User: The target is a DUF1987 domain-containing protein: MKNLEQEGSFKLPSLSLNANSGVLELAGKSIPERTSEFYDPVLAWIDEYSQSPQEETIFNVKLEYCNSSSTRYLMDILERLERIFKEGKKVTVNWYYEEDDEDMLDLGQSYSVPLTIPINMILVPVD

The starting minibinder is: LSISDFASLEAWLERKFEEAGEQHGVTREEFLRFLEETAGMSDDEIFLAAIRRLRDLVEERRAAQ

Structure prediction before any mutation:
């Protein structure tokens, strides 16, 4: 299957979904005007990937901001990764948050409760 | 958007609160109270409130032990 690579914009995060490495990444700001148009292709890609996933899948969440509609799509992504994990493959989520961003920290911690995949909270120091 | 998106969220909420009941002792009464408190909110607002409420309830259980 093909990798999905897309540069970000002011309102859309960058995407890096690599089927060969099992490394998936979202970075930047997620403020899409039409959230389903941005995220539905990501969900479809993950659905195909999950048919033959790598032994280890790593999801890096490097979001500076995440609007409310994006938070539901992030859960859809995480639940797909949860299924890979429950089928016996290793899954790790790395949730990056800036030191003074209490909202992003709270969000990442809240996702960990309804899921069993390990979500690592990774502090990014601010200068 | 279709009605199935909203029904899908409600089914998801019931499943997650039920799992929290089995794993952490979150009660059906707490779930029903959550639904009452969030009546009239948008689906996006309800979703975010739910994962935060579940975290609060689970943390309360751990602190009580």
């Amino acid at each position: 299957m093909k990798n999905l690579e897309q540069e970000g914009s002011f309102k859309l995060p960058s995407l890096s979904l690599n089927a060969n490495s099992g490394v998936l990444e979202l970075a930047g700001k997620s403020i899409p005007e039409r959230t389903s148009e941005f995220y539905d292709p990501v969900l479809a890609w993950i659905d195909e990937y999950s048919q033959s996933p790598q032994e280890e899948t790593i999801f890096n969440v490097k979001l500076e901001y995440c609007n409310s509609s994006s938070t539901r799509y992030l859960m859809d992504i995480l639940e797909r990764l949860e299924r890979i994990f429950k089928e016996g493959k290793k899954v790790t989520v790395n949730w990056y948050y800036e030191e003074d961003d209490e909202d992003m920290l709270d969000l990442g911690q809240s996702y960990s409760v309804p899921l069993t995949i390990p979500i690592n909270m990774i502090l990014v120091p601010v200068d | 958007l279709s009605i199935s998106d909203f029904a899908s969220l409600e089914a998801w909420l019931e499943r997650k609160f039920e799992e929290a009941g089995e794993q952490h002792g979150v009660t059906r009464e707490e779930f029903l109270r959550f639904l009452e408190e969030t009546a009239g909110m948008s689906d996006d607002e309800i979703f975010l409130a739910a994962i935060r409420r579940l975290r609060d309830l689970v943390e309360e259980r751990r602190a009580a032990q």

Model: All complexes here are modelled, so structures and binding outcomes are predictions rather than measurements.

User: Binder I3, in the N-terminal loop, and A50, in helix 3, make no steady target contact. Does I3L+A50G improve or worsen binding?

Model: It improves predicted binding and becomes the baseline. L3 rests against target R72 and M75, with a backbone hydrogen bond to E79. Binder S2 now meets target E79 and binder S4 bonds to target D76, although binder R15 and K16 each lose a polar contact. Anchoring the loop probably helps, but the mutations are not tested separately.

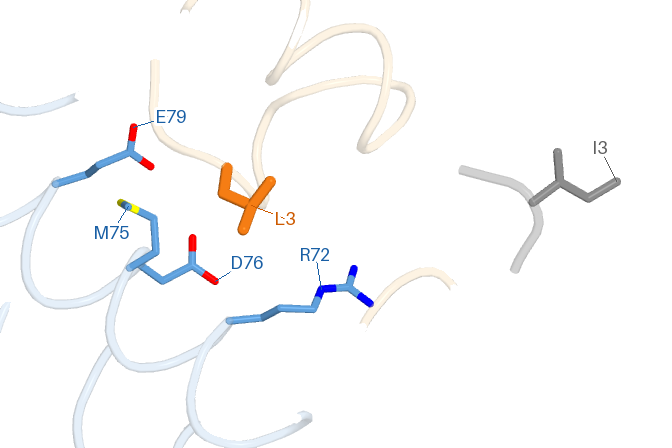
I3L near target R72, M75, D76 and E79, with the old side chain gray, the new one orange and target residues blue. The close-ups each come from a single predicted structure, whose polar contacts are dashed; a bond that most other predictions lack is treated as absent in the text.

User: In helix 3, L48 grazes target L107, while R52 and R55 form salt bridges with target D106. R55 also contacts target Q109, S110 and V113. Would you expect L48M+R52M+R55E to destabilise the complex?

Model: Yes, it is likely destabilised severely, and no reliable pose emerges. Removing both positive charges and placing a carboxylate near target D106 plausibly turns attraction into repulsion.

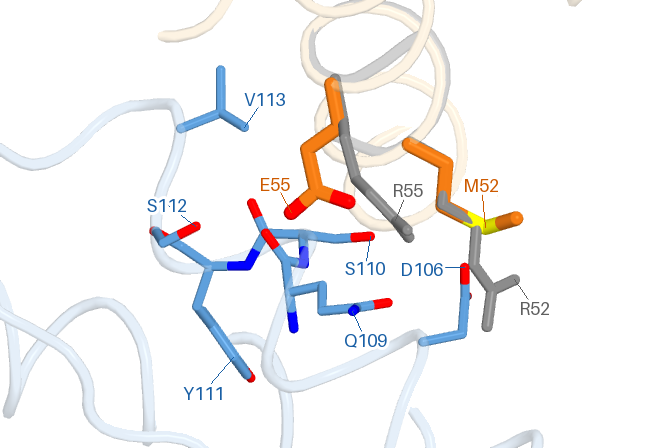
R55E and R52M overlaid on the baseline pose, near target D106, Q109 and V113.

User: Loop residue S2 touches target E79, E19 in helix 1 brushes target P114, and F47 in helix 3 nestles among target T71, R72, M75 and Y111. If we make S2D+E19L+F47M, do we lose affinity?

Model: Yes, predicted affinity falls sharply, leaving the binder's placement uncertain. Flexible methionine may replace the flat ring poorly, and aspartate may repel target E79.

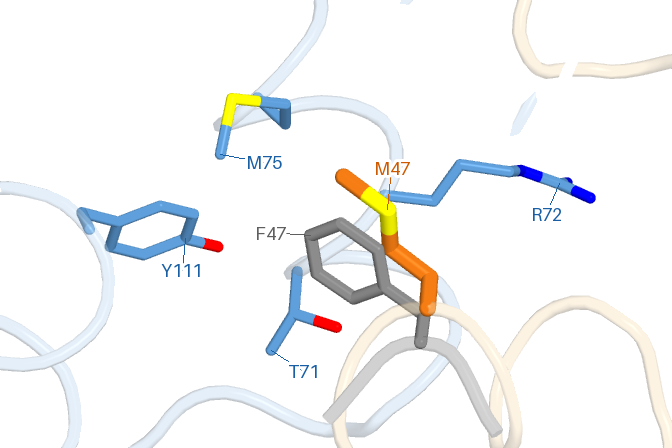
F47M among target T71, R72, M75 and Y111.

User: S2 lies against target E79; D44 in helix 3 touches target S68 and S69 and pairs with R72. S2Y+D44S: good or bad for binding?

Model: Bad; predicted binding drops. Y2 contacts target E79 and R80 and hydrogen-bonds to R83, but S44 keeps only target S68, and binder S4 loses a bond to target D76. The missing salt bridge may outweigh the tyrosine's gains.

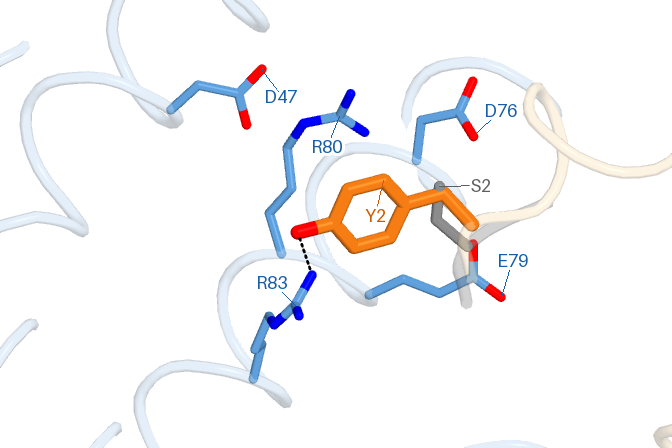
S2Y beside target E79, R80 and R83.

User: S2N+L48M+R55H alters the binder's contacts with target E79, L107 and the D106 patch, respectively. Would it hold on more firmly?

Model: No, less firmly in the model. M48 sits against target T71 and L107, while N2 only skims target D76 and the loop sheds hydrogen bonds. H55 still covers target Q109, S110 and V113 but loses the D106 salt bridge and Q109 hydrogen bond, probably because histidine is shorter and mostly uncharged.

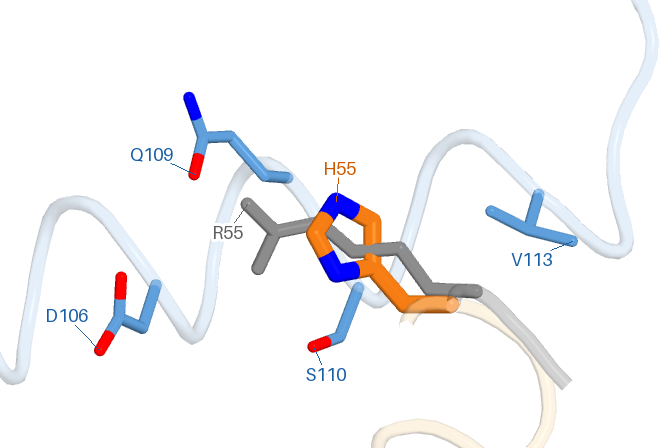
R55H with target D106, Q109, S110 and V113.

User: D43 in helix 3 just reaches target R72, S2 meets target E79, and R55 pairs with target D106. Is S2Y+D43Q+R55F better, worse or a tie?

Model: Worse, by prediction. Y2 bonds to target R83, and Q43 stays marginal. F55 preserves the packing, but both salt bridges to target D106 disappear, including binder R52's. This suggests that covering the patch cannot replace matching its charge.

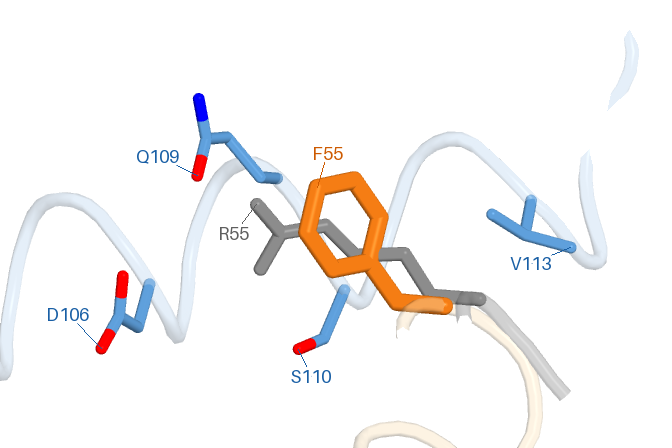
R55F with target D106, Q109, S110 and V113.

User: Along helix 3, D43 grazes target R72, D44 pairs with it, and L54 leans on target V113. Does D43L+D44E+L54M improve or worsen binding?

Model: It greatly worsens predicted binding. E44 keeps the aspartate's contacts, L43 remains peripheral, and M54 only brushes target V113 and P114. The N-terminal loop also loses some contacts, but these modest shifts do not explain so large a drop.

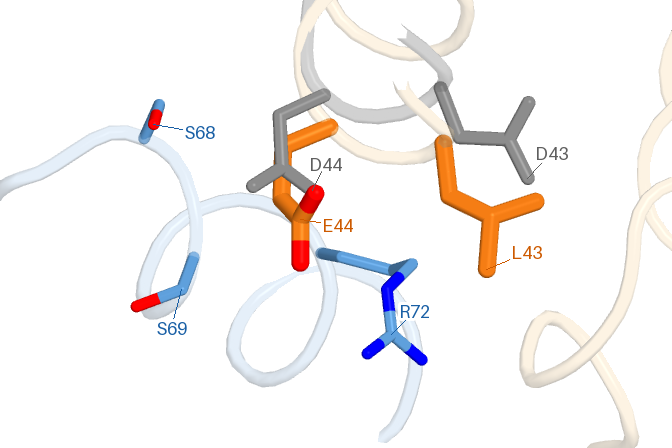
D44E and D43L beside target S68, S69 and R72.

User: F47 fills the site around target M75 and Y111, and R52 pairs with target D106. Would F47Y+R52K destabilise the complex?

Model: Yes, likely by a lot, and the model cannot place the binder with confidence. Both mutations look conservative, yet the added hydroxyl may be costly to bury, and lysine may not reproduce arginine's reach and geometry.

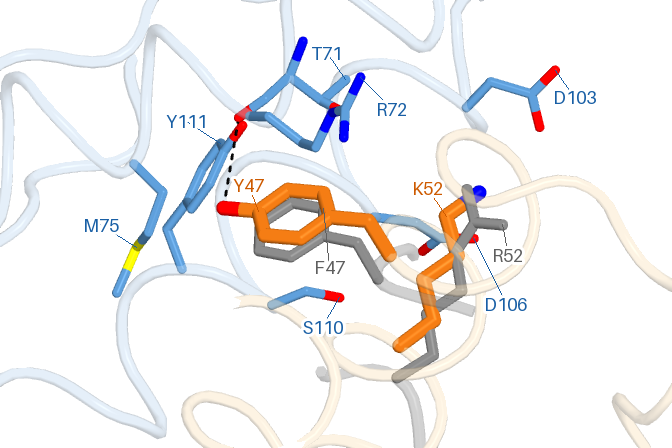
F47Y and R52K near target M75, D106 and Y111.

User: Loop residue S4 hydrogen-bonds to target D76, T38 in helix 2 has no lasting contact, and D43 skims target R72. With S4R+T38V+D43I, do we lose affinity?

Model: No, predicted affinity is about the same, and the baseline stays. R4 forms a salt bridge with target D40, and I43 lies along target R72. Losing loop contacts with target D76 and E79 may offset those gains.

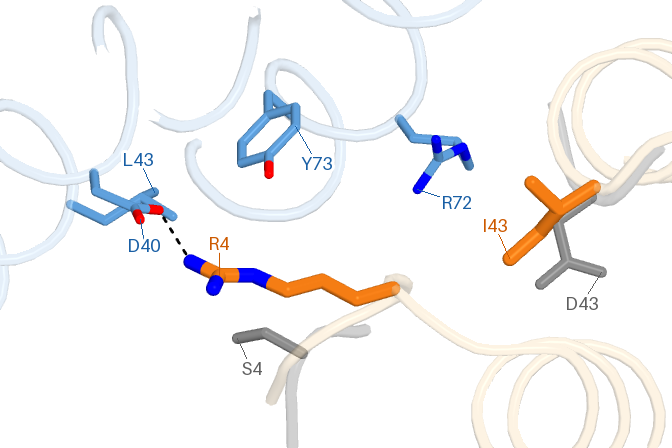
S4R and D43I near target D40, L43, R72 and Y73.

User: L3 rests on target R72 and M75, and L54 on target V113. L3H+L54V: good idea or bad?

Model: Bad; computed binding drops. H3 contacts target R72, Y73 and D76 but leaves M75, and the loop rearranges. V54 scarcely reaches target V113. Histidine may be too polar for its site, and valine too short.

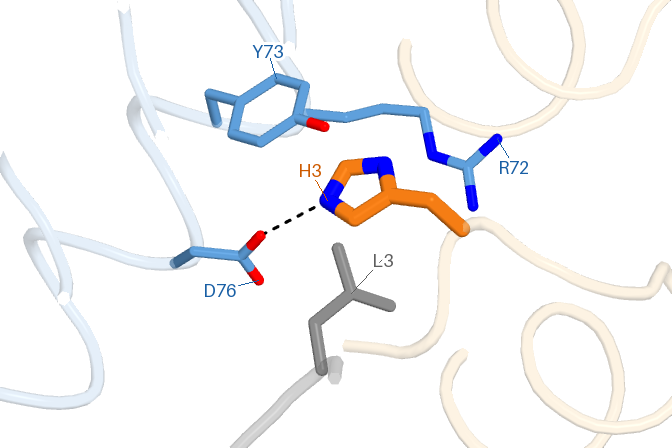
L3H beside target R72, Y73 and D76.

User: F47 sits against target M75 and Y111, while R55 spans target D106 to V113. Would F47N+R55L hold on more firmly?

Model: No, far less firmly by prediction, with no dependable pose. Asparagine presumably underfills the aromatic site, and leucine cannot supply arginine's charge or hydrogen bonds.

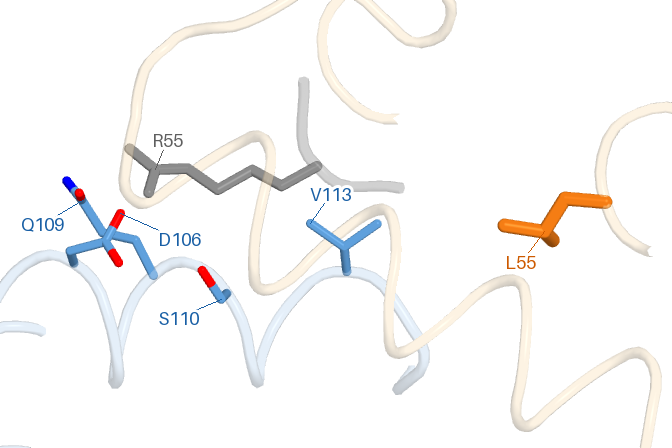
R55L overlaid on the baseline pose, near target D106, Q109, S110 and V113.

User: S4 bonds to target D76, D43 brushes target R72, and M41, in the loop before helix 3, has no steady partner. How would you tag S4R+M41R+D43I: better, worse or tie?

Model: Better in the predictions, so this is the new baseline. R4 again pairs with target D40 and I43 meets target R72, while binder L1 gains target E79 and R80. The earlier tied step carries T38V instead of M41R. Neither position steadily touches the target, so their influence is presumably indirect.

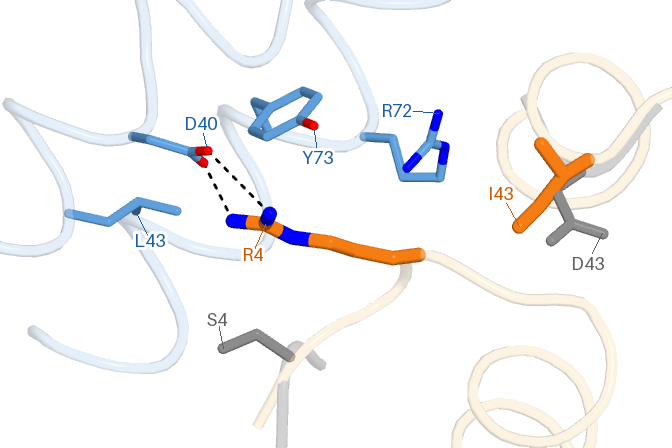
S4R and D43I with target D40, L43, R72 and Y73.

User: L1 contacts target E79 and R80, K16 in helix 1 bonds to target E79 and P114, and D44 pairs with target R72. Does L1K+K16I+D44Y improve or worsen binding?

Model: It worsens predicted binding greatly, and the new contacts cannot be read reliably. Two salt-bridging side chains go at once, and tyrosine may crowd target S68 and S69.

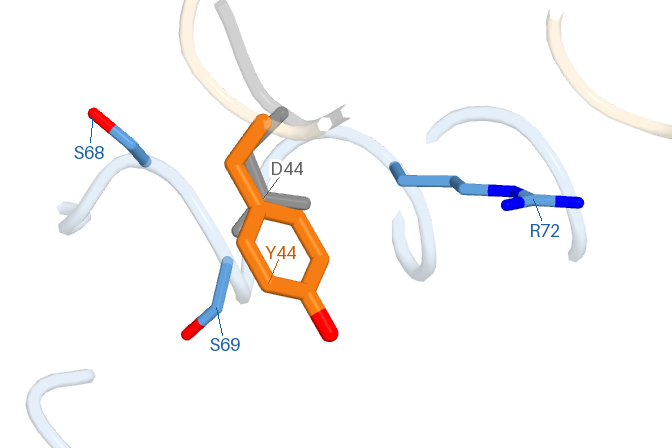
D44Y beside target S68, S69 and R72.

User: S2 grazes target D76, and R55 pairs with target D106. W12 in helix 1 covers target M75 and P114 and hydrogen-bonds to E79. Would S2N+W12V+R55N destabilise the complex?

Model: Yes, strong destabilisation is expected, with no trustworthy pose. Valine lacks tryptophan's broad ring and hydrogen-bond donor, and asparagine is short and neutral, so two anchors probably weaken together.

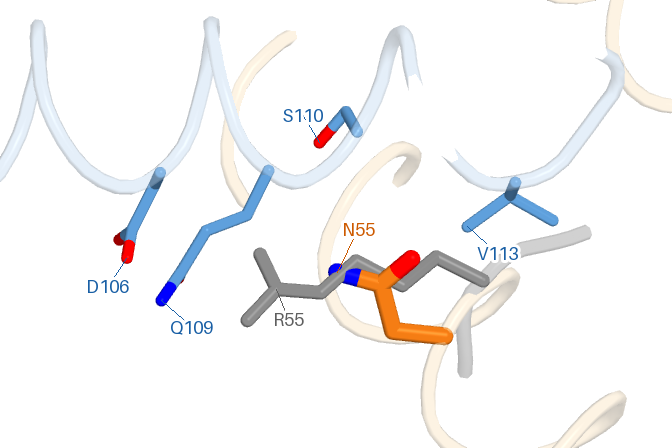
R55N with target D106, Q109, S110 and V113.

User: L1 touches target E79 and R80, and R55 bonds to target D106 and Q109. If we make L1Y+R55F, do we lose affinity?

Model: Yes, modelled affinity falls steeply, and the binding geometry is unresolved. Losing arginine's polar bonds is a likely contributor. The earlier step with R55F suffers less, so the surrounding mutations seem to matter too.

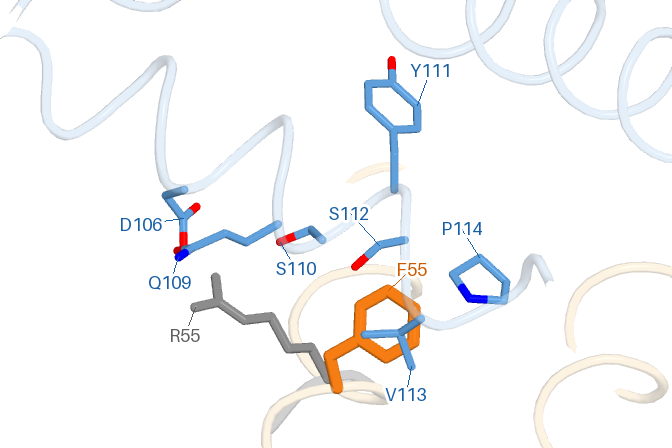
R55F overlaid on the baseline pose, near target D106, Q109 and V113.

User: L1 leans on target E79, while E37 in helix 2 has no stable contact. L1Q+E37D: good or bad for binding?

Model: Neither, really. Predicted binding holds steady, and the baseline is unchanged. Q1 only skims target D76, while binder R4 gains target Y73. The terminal leucine's contacts appear dispensable.

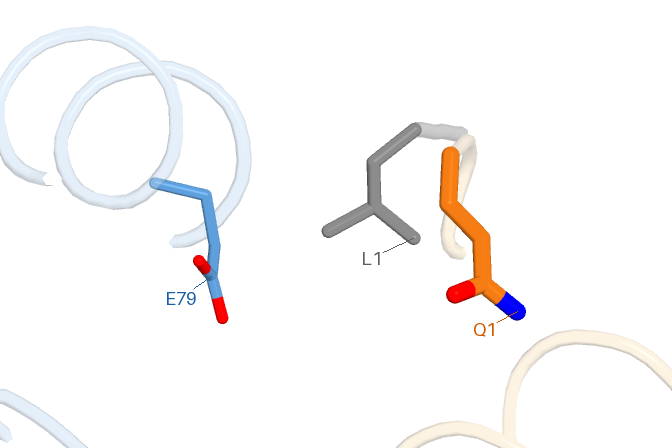
L1Q beside target E79.

User: F47 rests on target M75 and Y111, and both R52 and R55 pair with target D106. Would F47L+R52A+R55K grip more firmly?

Model: No, much less firmly by prediction, without a convincing pose. Leucine offers less surface than phenylalanine, and one lysine may be a poor substitute for two arginines. Their separate costs are unknown.

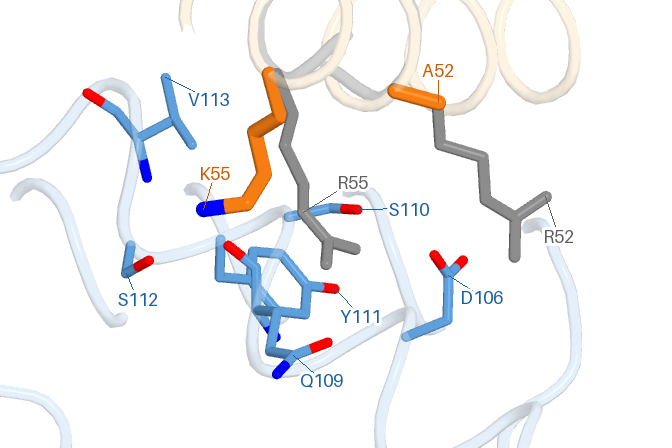
R55K and R52A overlaid on the baseline pose, near target D106, Q109 and S110.

User: L3 contacts target R72, M75 and D76, R4 pairs with target D40, and E36 in helix 2 has no regular partner. Is L3I+R4S+E36R better, worse or a tie?

Model: Worse, as computed. I3 keeps the leucine's contacts and R36 gains none, while S4 merely brushes target R72. The lost salt bridge to target D40 is the simplest explanation.

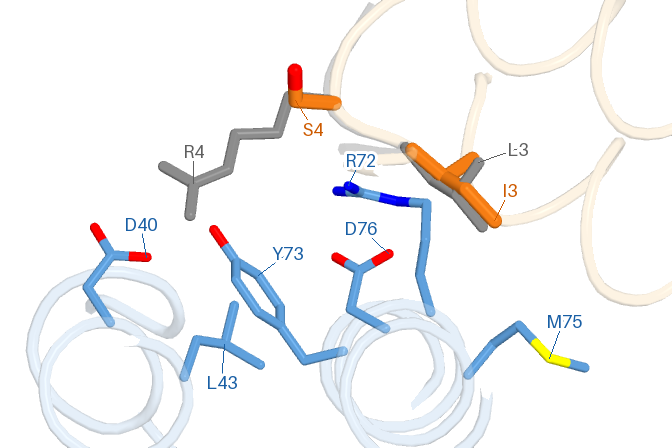
L3I and R4S near target D40, R72, M75 and D76.

User: L1 meets target E79 and R80; L32 in helix 2 and R61 in helix 3 lack steady contacts. Does L1Q+L32E+R61K improve or worsen binding?

Model: It improves predicted binding and becomes the baseline. Q1 lightly touches target R80 and R83, binder R4 gains target Y73, and binder L3 loses its bond to target D76. E32 and K61 stay off the interface, and L1Q also appears in a tied step, so the contacts leave this gain unexplained.

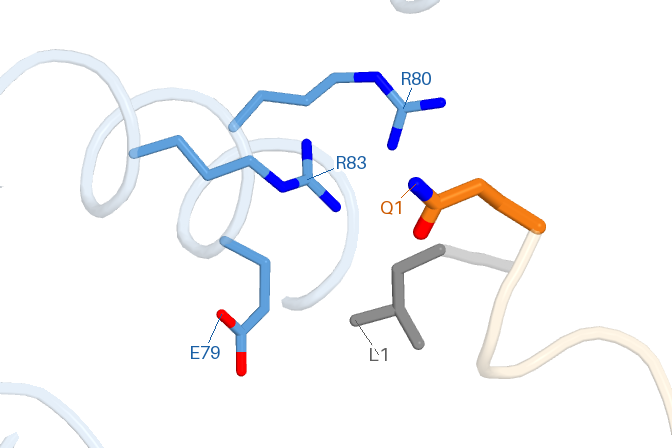
L1Q beside target E79, R80 and R83.

User: Which design is best overall?

Model: The one carrying L1Q+I3L+S4R+L32E+M41R+D43I+A50G+R61K. It has a confidently modelled interface and is predicted to bind far better than the start: QSLRDFASLEAWLERKFEEAGEQHGVTREEFERFLEETAGRSIDEIFLAGIRRLRDLVEEKRAAQ

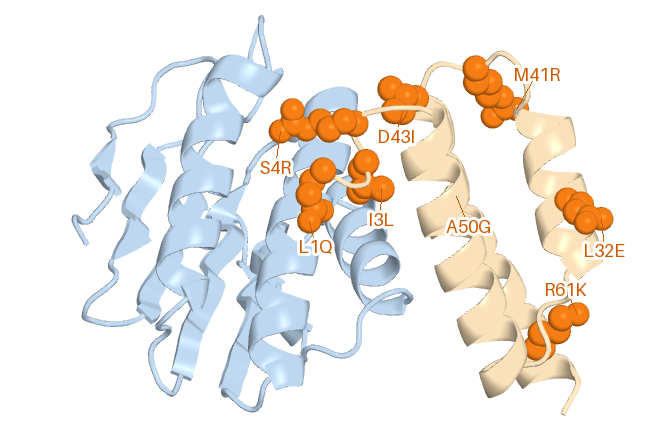
The final complex, with the target pale blue, the binder pale orange and side chains that differ from the start as orange spheres.

User: What does this target want from a binder?

Model: The predictions favor a hydrophobic centre: binder F47 against target T71, R72, M75 and Y111, binder W12 and L3 on target M75, binder I51 on target S110 and Y111, and binder L54 on target V113. Around it they favor complementary charges, with binder R52 and R55 at target D106, binder D44 at target R72, binder K16 at target E79 and binder R4 at target D40. Binder position 43 accepts isoleucine against target R72, and position 1 tolerates glutamine.

They argue against replacing binder F47, D44, R52 or R55. Every variant that does so has weaker predicted binding, even with similar side chains, although each also carries other mutations. Above all, they disfavor giving up central packing or these salt bridges for extra contacts at the rim.